# Side-chain swaps in a nanobody against an Enterococcus toxin domain

The target is a polymorphic toxin type 50 domain-containing protein from Enterococcus, possibly represented here by a single domain.

Target sequence: MKDFRYDNKYDNIRSKINAEKFNRHIRGTKEYEAYLARGTRTGQAPSYLTISAKKAQQLISENVKDFNIAKQRIDFGSNIGYYVDQKTGKTQATTVGVVHVSKTGIHIVPTRPRGG

The site combines a helix, the loop after it, and two strands joined by a turn. The binder is a nanobody (VHH) of 119 residues.

Starting sequence: QLQLVESGGGLVQPGGSLRLSCEASGFTFEEQIMYWYRQAPGKQRELVAFIIPGDITAYADSVKGRFTISRDNAKNTVYLQMNSLRPEDTAIYYCAKRLDTSDGISYYWGKGTPVTVSS

This is the structural model for those sequences.
């Protein structure tokens, strides 16, 4: 039950991209490589973003209404990256992400495209 | 029809090199993660390497720095360059892709190409 809203101080903190968690989904970063390594023995690879942190921050500002929701699935209406289906190994471009909010900030994880 | 055809295996001395190829057909190759597995006598198949679209690669610890996976989407082909080969790399090497089934994770396997590393 979250009928109580945080003040604007908490909104500012929760609305800002957490760089470490964002980088887990950016190919070529050390964070991405560490995340990939955790799934390598089972042949799993993370979904990945193709947008910058600046663009991701802009999309969050335009599309997220409530920063007290820990997870929400949002269709951003433009390509944000690639969903990697762990079952089939198929990769698909997607406009859809799960927005994760924590006390240290926010980030986007690409998820299954609509109709897919 | 789905096909994966491996080639390039053989007998090689320790420290030598081989390049394996796997030609694929019957699916949209460029959107698919492609895998190399290997199976030594009396052991289970084990992951060697995989490559995702956009050419991000991952390797089993036992082959890091010695093996390189790559792909050529124009030729529907995935490669495994194997350098500094050791006797423990002796195995049948399989190209694989995951299947789109409702029953969980399964693979389509190629026929395999044998690699023997021996003095």
């Amino acid at each position: 039950m979250k009928d109580f809203r945080y003040d604007n101080k908490y909104d500012n903190i929760r609305s800002k991209i957490n760089a470490e968690k964002f980088n887990r989904h950016i190919r070529g970063t050390k964070e991405y490589e560490a995340y990939l390594a955790r799934g390598t023995r089972t042949g799993q690879a993370p979904s990945y973003l193709t947008i910058s942190a600046k663009k991701a921050q802009q999309l969050i500002s335009e599309n997220v209404k409530d920063f007290n929701i820990a997870k929400q699935r949002i269709d951003f209406g433009s390509n944000i990256g690639y969903y990697v289906d762990q079952k089939t190994g198929k990769t698909q471009a997607t406009t859809v992400g799960v927005v994760h909010v924590s006390k240290t900030g926010i980030h986007i994880v690409p998820t299954r495209p609509r109709g897919g | 029809q789905l096909q994966l055809v491996e080639s390039g295996g053989g007998l090689v001395q320790p420290g030598g090199s081989l390049r394996l190829s796997c030609e694929a057909s019957g699916f949209t190759f460029e959107e698919q993660i492609m895998y190399w597995y290997r199976q030594a006598p009396g052991k289970q198949r084990e992951l060697v390497a995989f490559i995702i679209p956009g050419d991000i690669t991952a390797y089993a610890d036992s082959v890091k720095g010695r093996f390189t996976i790559s792909r050529d989407n124009a030729k529907n082909t995935v490669y495994l360059q194997m350098n500094s080969l050791r006797p423990e790399d002796t195995a049948i090497y399989y190209c694989a892709k995951r299947l789109d089934t409702s029953d969980g994770i399964s693979y389509y396997w190629g026929k395999g190409t044998p690699v023997t590393v021996s003095s």

Numbering is sequential along each chain and follows no antibody scheme. At the start, the binder's CDR1 loop lies against target residues Thr88 to Thr91. CDR2 reaches from the target helix at Leu36 and Thr40 across to Tyr48, while CDR3 meets the target turn at Gln86 to Thr88.

All structures and outcomes here are computed predictions, and no binding has been measured. Each candidate makes one or two swaps in the baseline, the best binder design so far.

## 1. Tyr35Thr and Pro53Arg

What is the expected affinity change for Tyr35Thr with Pro53Arg? An increase.

Binder position 35 gives up its packing and hydrogen bond with target Gly43. Arg53 keeps proline's contacts with target Tyr48 and Thr91, adding packing against Tyr82 and a hydrogen bond to the Thr91 backbone. Either swap could be responsible, and both enter the baseline.

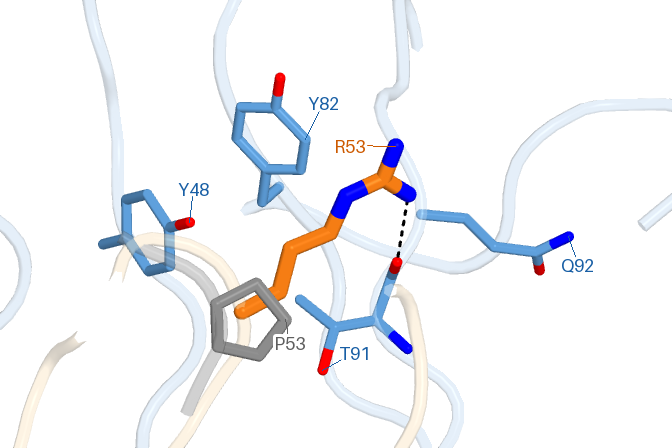
Pro53Arg, with the old side chain gray, the new one orange, and target Tyr48, Tyr82, Thr91 and Gln92 blue. Only one of the repeated predictions is pictured each time, with dashes for its possible hydrogen bonds; the text follows the consensus of the predictions, so the two can differ.

## 2. Ile52Thr and Ser102Thr

Do Ile52Thr and Ser102Thr weaken the predicted interaction? Yes, they weaken it, so the baseline stays.

Binder Ile52 rests against target Ala45 and Tyr48, whereas the smaller, more polar threonine only grazes Ala45. Binder position 102 skims target Lys87 either way. Lost hydrophobic packing is a plausible cause, although the swaps are not separated.

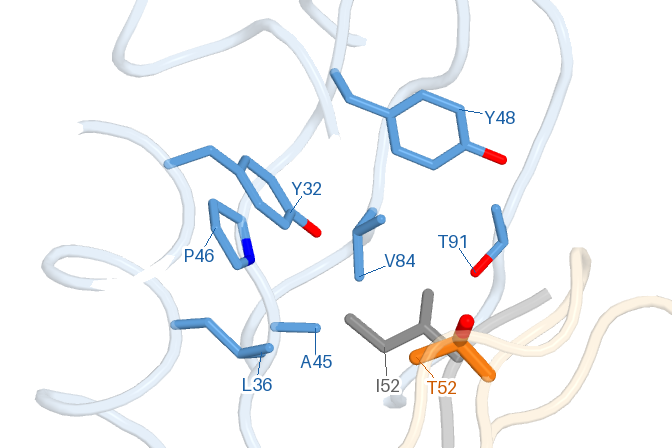
Ile52Thr among target residues including Ala45, Tyr48 and Val84.

## 3. Arg53Gln and Ala58Pro

If Arg53Gln and Ala58Pro were the only differences from the baseline, would predicted binding remain the same? No, it would fall sharply.

In the baseline, binder Arg53 engages target Tyr48, Tyr82 and Thr91, and binder Ala58 meets target Leu36. The candidate cannot be placed reliably on the target. Glutamine's shorter reach or proline's backbone constraint could be to blame.

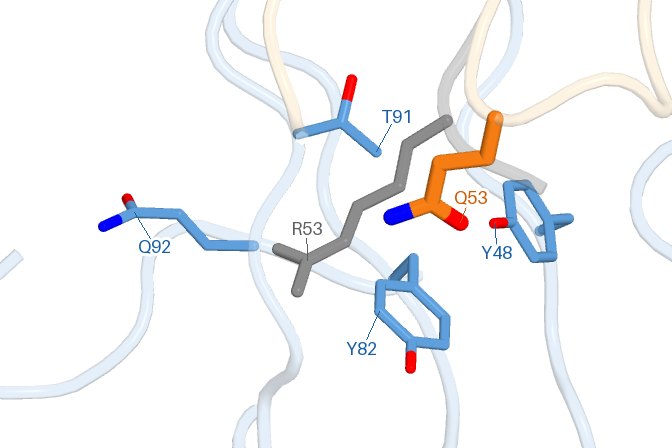
Arg53Gln laid onto the baseline pose, near target Tyr48, Tyr82 and Thr91.

## 4. Ser102Pro

Would Ser102Pro make this nanobody worse or better at binding? Much worse, the prediction says.

Binder Ser102 only brushes target Lys87, and proline makes no lasting contact. Yet the binder shifts, and its Arg98 stops packing against target Thr88. Proline may bend CDR3 into a less suitable shape.

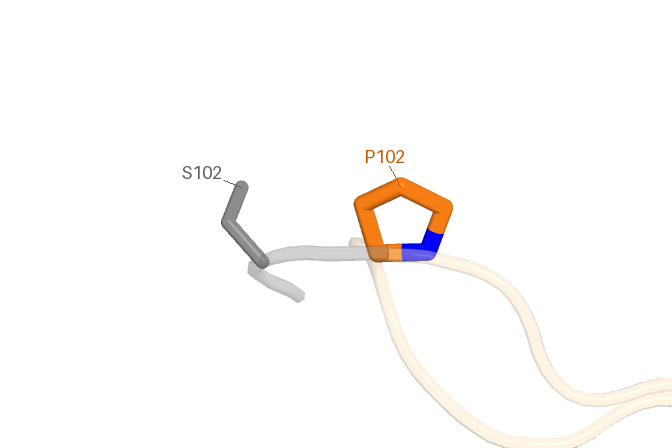
Ser102Pro, with no target residue near enough to draw.

## 5. Gln32Ser

What affinity change is expected for Gln32Ser? A large decrease.

Binder Gln32 hydrogen-bonds to the backbone of target Thr88 and lies against Gly89. With serine, no dependable complex emerges. It is probably too short to reach this part of the target.

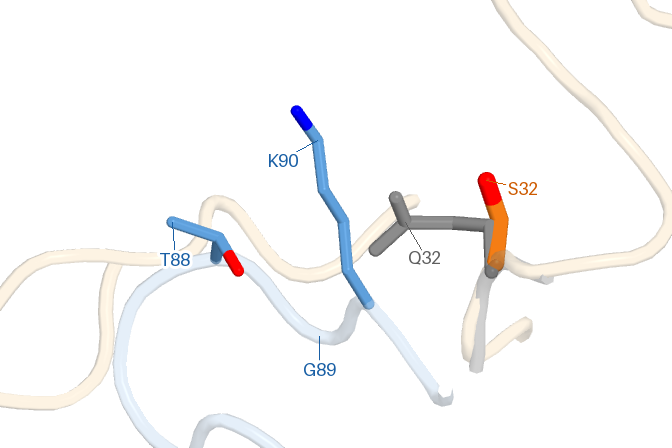
Gln32Ser overlaid on the baseline pose, beside target Thr88, Gly89 and Lys90.

## 6. Tyr59Leu and Leu99Ile

Do Tyr59Leu and Leu99Ile weaken the modelled interaction? Yes, severely.

Binder Tyr59 and Leu99 make only glancing contact with target Thr40 and Lys87, respectively, yet the candidate's placement becomes uncertain. The contacts do not explain the loss or show which swap causes it.

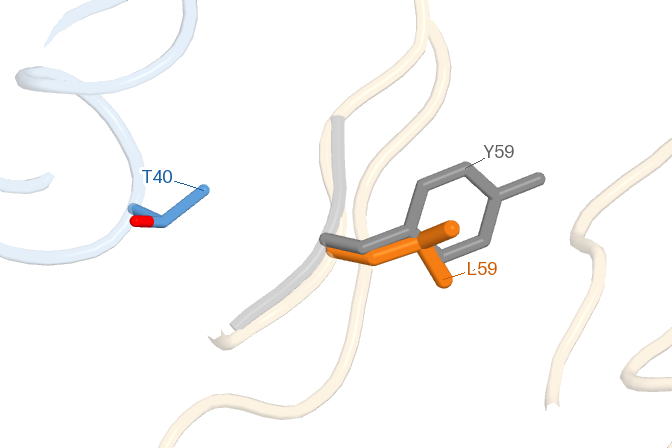
Tyr59Leu set onto the baseline pose, next to target Thr40.

## 7. Ile52Tyr and Gly54Tyr

With only Ile52Tyr and Gly54Tyr changed, would computed binding remain the same? No, it would drop steeply.

Binder Ile52 fits against target Ala45 and Tyr48, and binder Gly54 just reaches that same tyrosine. With both rings added, no trustworthy arrangement appears. Crowding at either position is a possible reason.

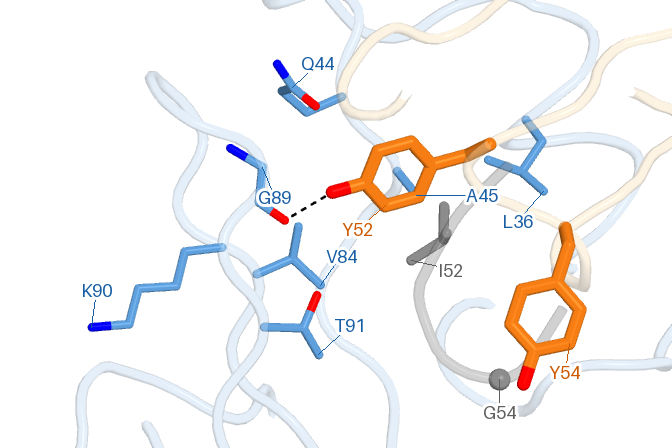
Ile52Tyr and Gly54Tyr, with target residues including Ala45, Val84 and Thr91.

## 8. Ile52Tyr

Would Ile52Tyr alone make predicted binding worse or better? Far worse.

The binder again lacks a reliable placement, so this swap does harm even without Gly54Tyr. The space beside target Ala45 and Tyr48 seems to suit a compact, branched hydrophobic side chain better than a long ring.

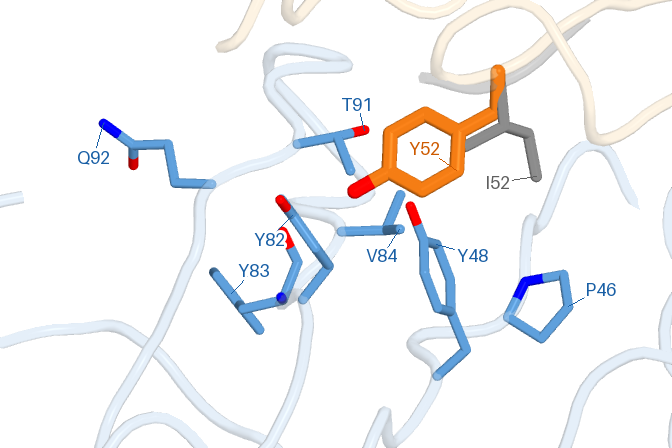
Ile52Tyr superimposed on the baseline pose, near target Tyr48, Tyr82 and Val84.

## 9. Arg98Tyr

What is the expected affinity change for Arg98Tyr? A steep decrease.

Binder Arg98 bridges two target loops, hydrogen-bonding to the backbones of Gly43 and Gln86 while resting on Thr88 and Gly89. The tyrosine candidate gives no convincing complex. A rigid, neutral ring probably cannot reproduce that bridge.

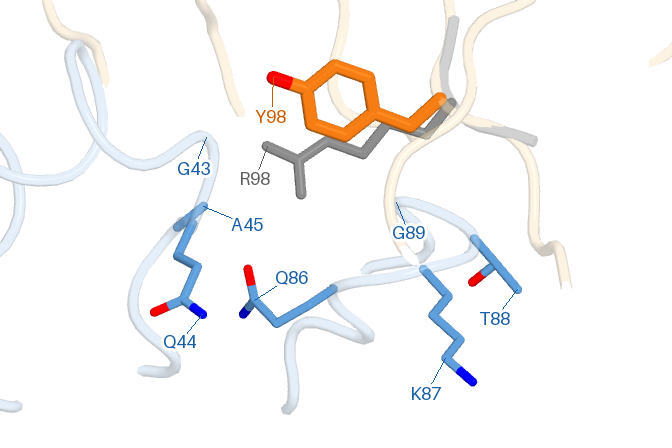
Arg98Tyr laid onto the baseline pose, among target Gly43, Gln86, Thr88 and Gly89.

## 10. Gln32Tyr

Does Gln32Tyr weaken the interaction? No, it is predicted to tighten, and the swap joins the baseline.

Binder position 32 trades its contacts with target Thr88 and Gly89 for packing against Lys90. Binder Arg53 gains a hydrogen bond to target Thr91 but loses those to Tyr48 and the Thr91 backbone. A ring against lysine's hydrocarbon stem may explain the gain, and a need for reach also fits the serine result.

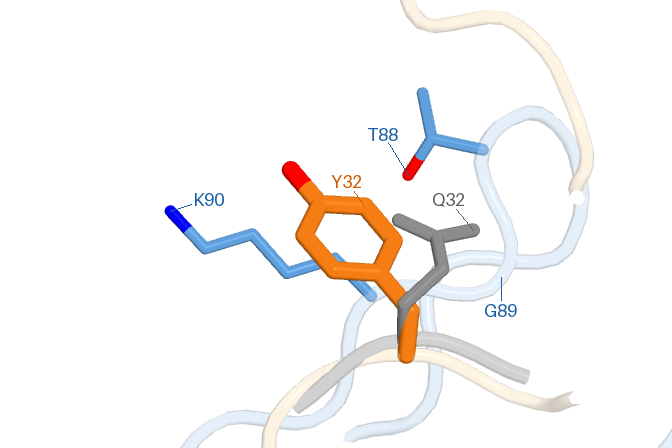
Gln32Tyr beside target Thr88, Gly89 and Lys90.

## 11. Ser102Val and Ile105Glu

If Ser102Val and Ile105Glu were the only differences, would predicted binding remain the same? Yes, about the same, and neither is kept.

Both original binder residues skim target Lys87, and Ile105 also grazes target Gln86. Neither replacement holds a steady contact. Tolerance of valine suggests that the trouble with Ser102Pro comes from proline itself.

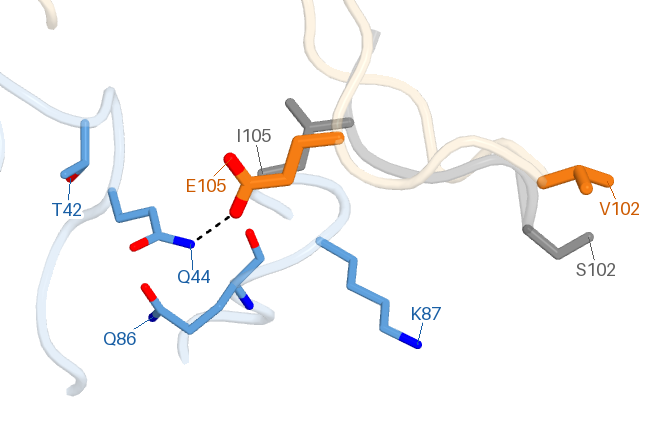
Ile105Glu and Ser102Val, with target Thr42, Gln44, Gln86 and Lys87.

## 12. Ile56Glu

Would Ile56Glu make modelled binding worse or better? Much worse.

Binder Ile56 nestles among the target's Arg27, Tyr32, Leu36 and Tyr48. With glutamate, the binding arrangement is unresolved. Burying a charge in this largely hydrophobic patch likely costs more than the nearby arginine can repay.

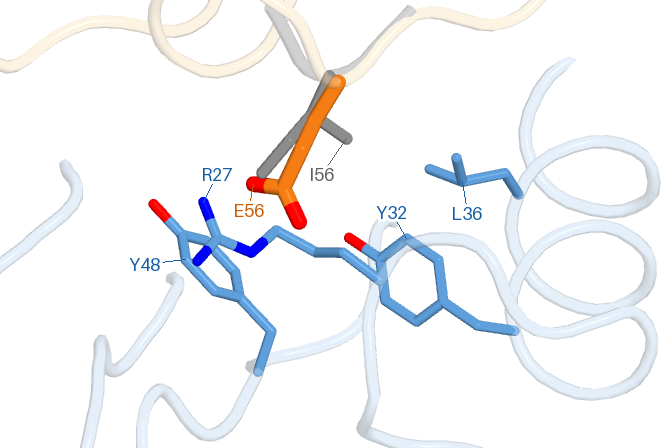
Ile56Glu overlaid on the baseline pose, among target Arg27, Tyr32, Leu36 and Tyr48.

## 13. Arg98Trp

What affinity change is expected for Arg98Trp? A decrease.

The binder's new tryptophan lies against target Gly43, Gln44, Thr88 and Gly89, but arginine's hydrogen bonds to the Gly43 and Gln86 backbones disappear. Broader packing apparently does not make up for them, which agrees with the tyrosine result here.

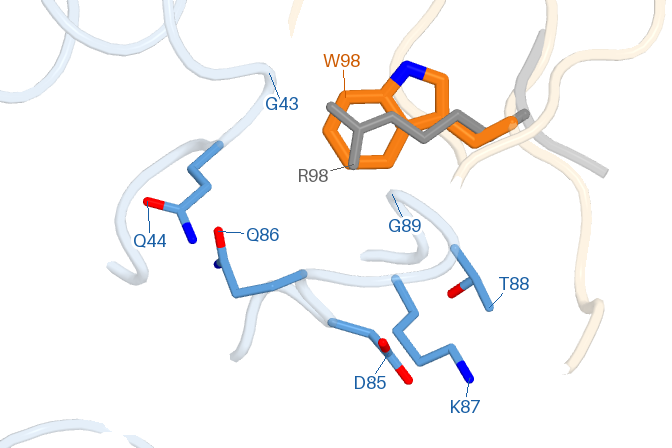
Arg98Trp near target Gly43, Gln44, Gln86 and Thr88.

## 14. Arg53Pro

Does Arg53Pro weaken the predicted interaction? No, it is essentially unaffected, and the baseline keeps arginine.

Proline loses packing with target Tyr82 and the hydrogen bond to Thr91, but it still rests on Thr91 and its backbone bonds to Tyr48. These changes seem to balance. This hints that Tyr35Thr matters in the first candidate's gain, though binder position 32 now differs.

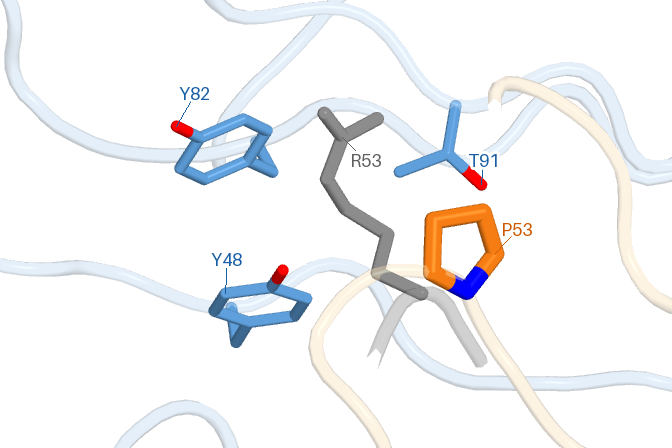
Arg53Pro with target Tyr48, Tyr82 and Thr91.

## 15. Ile33Ser and Ile105Tyr

With only Ile33Ser and Ile105Tyr changed, would computed binding remain the same? No, it would decrease.

Binder position 33 keeps its backbone hydrogen bond and packing with target Gly89, while binder position 105 loses only faint contacts. Elsewhere, binder Phe50 shifts from target Gly39 toward Gly43 and Gln44, and binder Arg53 leaves target Tyr82. The smaller serine may let the interface resettle, but neither swap is isolated.

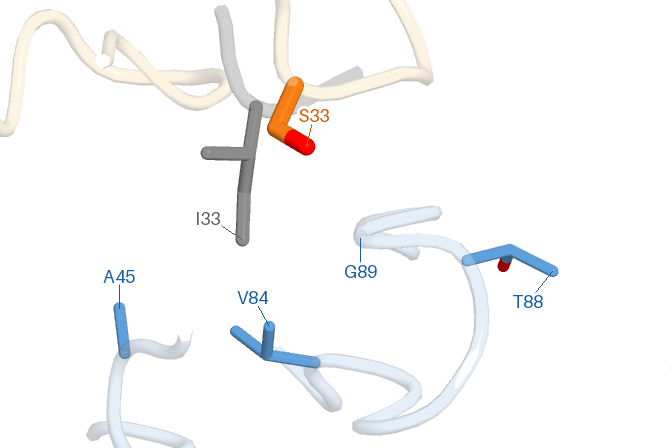
Ile33Ser near target Ala45, Val84, Thr88 and Gly89.

## 16. Arg53Trp

Would Arg53Trp make predicted binding worse or better? Far worse.

Binder Arg53 lies against target Tyr82 and Thr91 and hydrogen-bonds to the latter. Tryptophan leaves no credible docking arrangement. Since proline is tolerated, the bulky ring is a likelier cause than the lost charge.

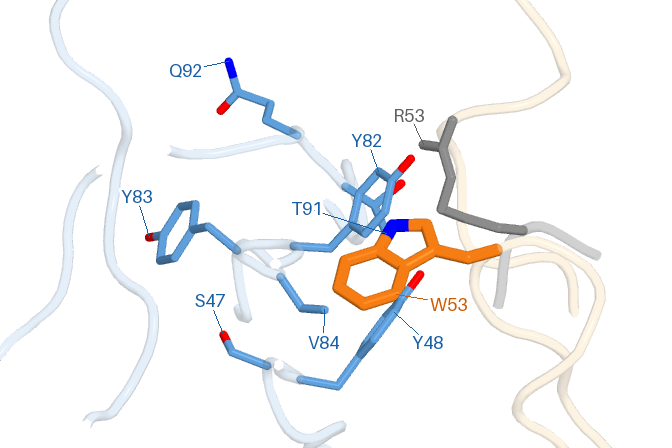
Arg53Trp set onto the baseline pose, near target Tyr48, Tyr82 and Thr91.

## 17. Arg98Lys

What is the expected affinity change for Arg98Lys? An increase, and lysine enters the baseline.

Binder Lys98 preserves the hydrogen bonds to the target's Gly43 and Gln86 backbones and the packing with Thr88. Both it and binder Asp100 now also rest against target Lys87. Lysine's smaller charged tip may maintain the bridge while letting CDR3 sit more snugly.

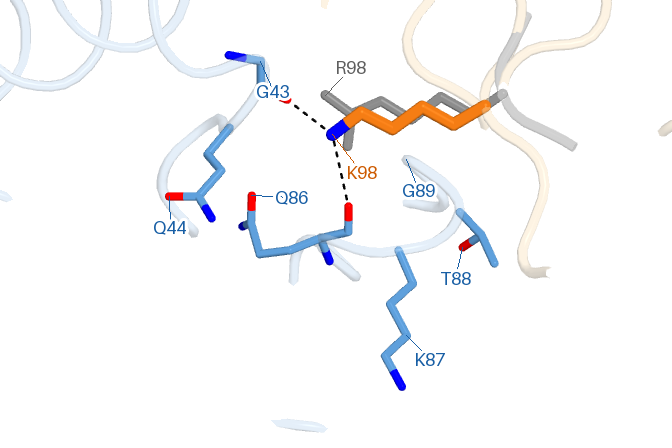
Arg98Lys among target Gly43, Gln86, Lys87 and Thr88.

## 18. Phe50Asn

Does Phe50Asn weaken the modelled interaction? Yes, greatly.

Binder Phe50 covers target Leu36, Gly39, Thr40 and Ala45, whereas asparagine merely skims Thr40, Gly43 and Gln44. Binder Lys98 moves a hydrogen bond from target Gly43 to Thr42. A new salt bridge between binder Asp55 and target Arg27 apparently cannot offset the lost hydrophobic cover.

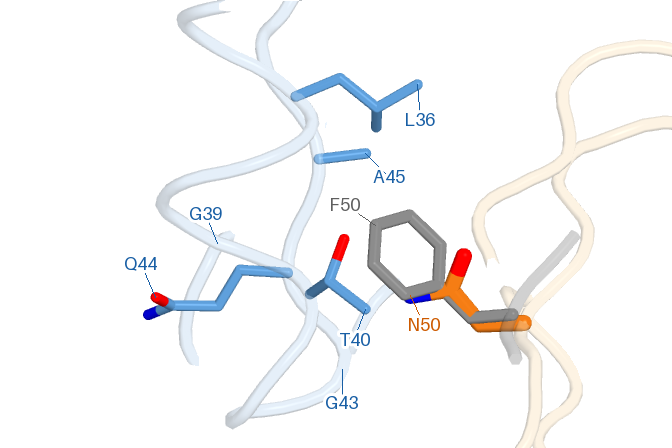
Phe50Asn beside target Leu36, Gly39, Thr40 and Ala45.

## 19. Tyr59Phe

If Tyr59Phe were the only difference, would predicted binding remain the same? Yes, roughly, so the baseline keeps tyrosine.

Either ring at binder position 59 makes only light contact with target Thr40. The hydroxyl appears to contribute little.

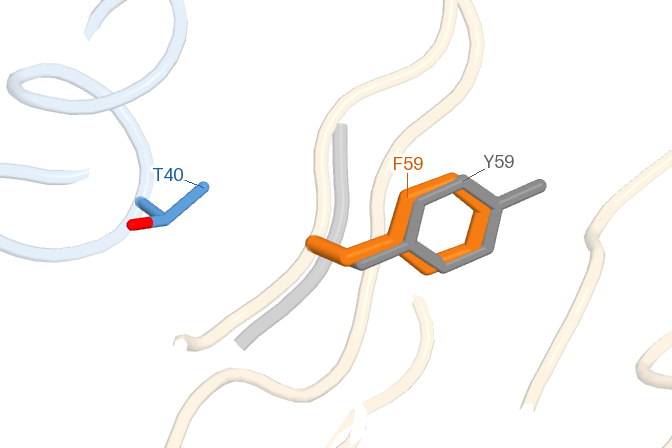
Tyr59Phe next to target Thr40.

## The resulting design

The best design is candidate 17, which carries Gln32Tyr, Tyr35Thr, Pro53Arg and Arg98Lys. It is predicted to bind far better than the start, and its interface is modelled with confidence.

Final sequence: QLQLVESGGGLVQPGGSLRLSCEASGFTFEEYIMTWYRQAPGKQRELVAFIIRGDITAYADSVKGRFTISRDNAKNTVYLQMNSLRPEDTAIYYCAKKLDTSDGISYYWGKGTPVTVSS

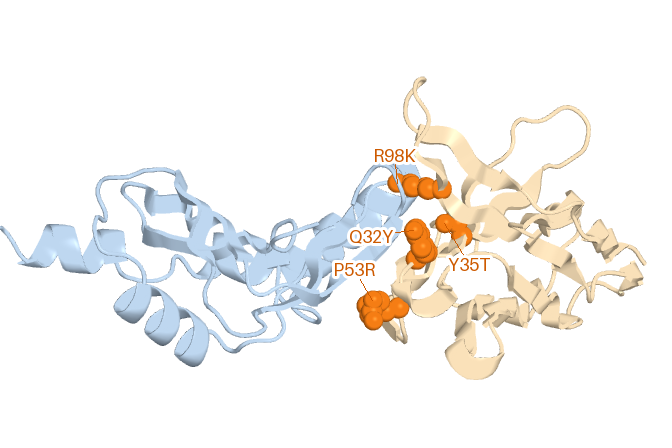
The whole final complex, with the target pale blue, the binder pale orange, and side chains that differ from the start as orange spheres.

## What this target wants from a binder

Over the target helix and the following loop, the predictions favor hydrophobic cover from CDR2. That means an aromatic ring at binder position 50 and branched, nonpolar side chains at 52 and 56. Binder position 53 accepts arginine or proline.

Along the target strand, they favor a side chain with reach at binder position 32, where tyrosine meets target Thr88 and Lys90. On either side, binder Glu31 and Ile33 pair with the target backbone, and Glu31 forms a salt bridge with target Lys90, although no swap tests that bridge.

Between the target's Gly43 and Gln86 backbones, they favor a flexible, positively charged hydrogen-bond donor at binder position 98, with lysine ahead of arginine.

On the binder, the predictions argue against large rings at 52, 53 and 98, serine at 32, asparagine at 50, glutamate at 56 and proline at 102. Some swaps at the edge of the interface are tolerated, but light contact alone does not make a position safe to change.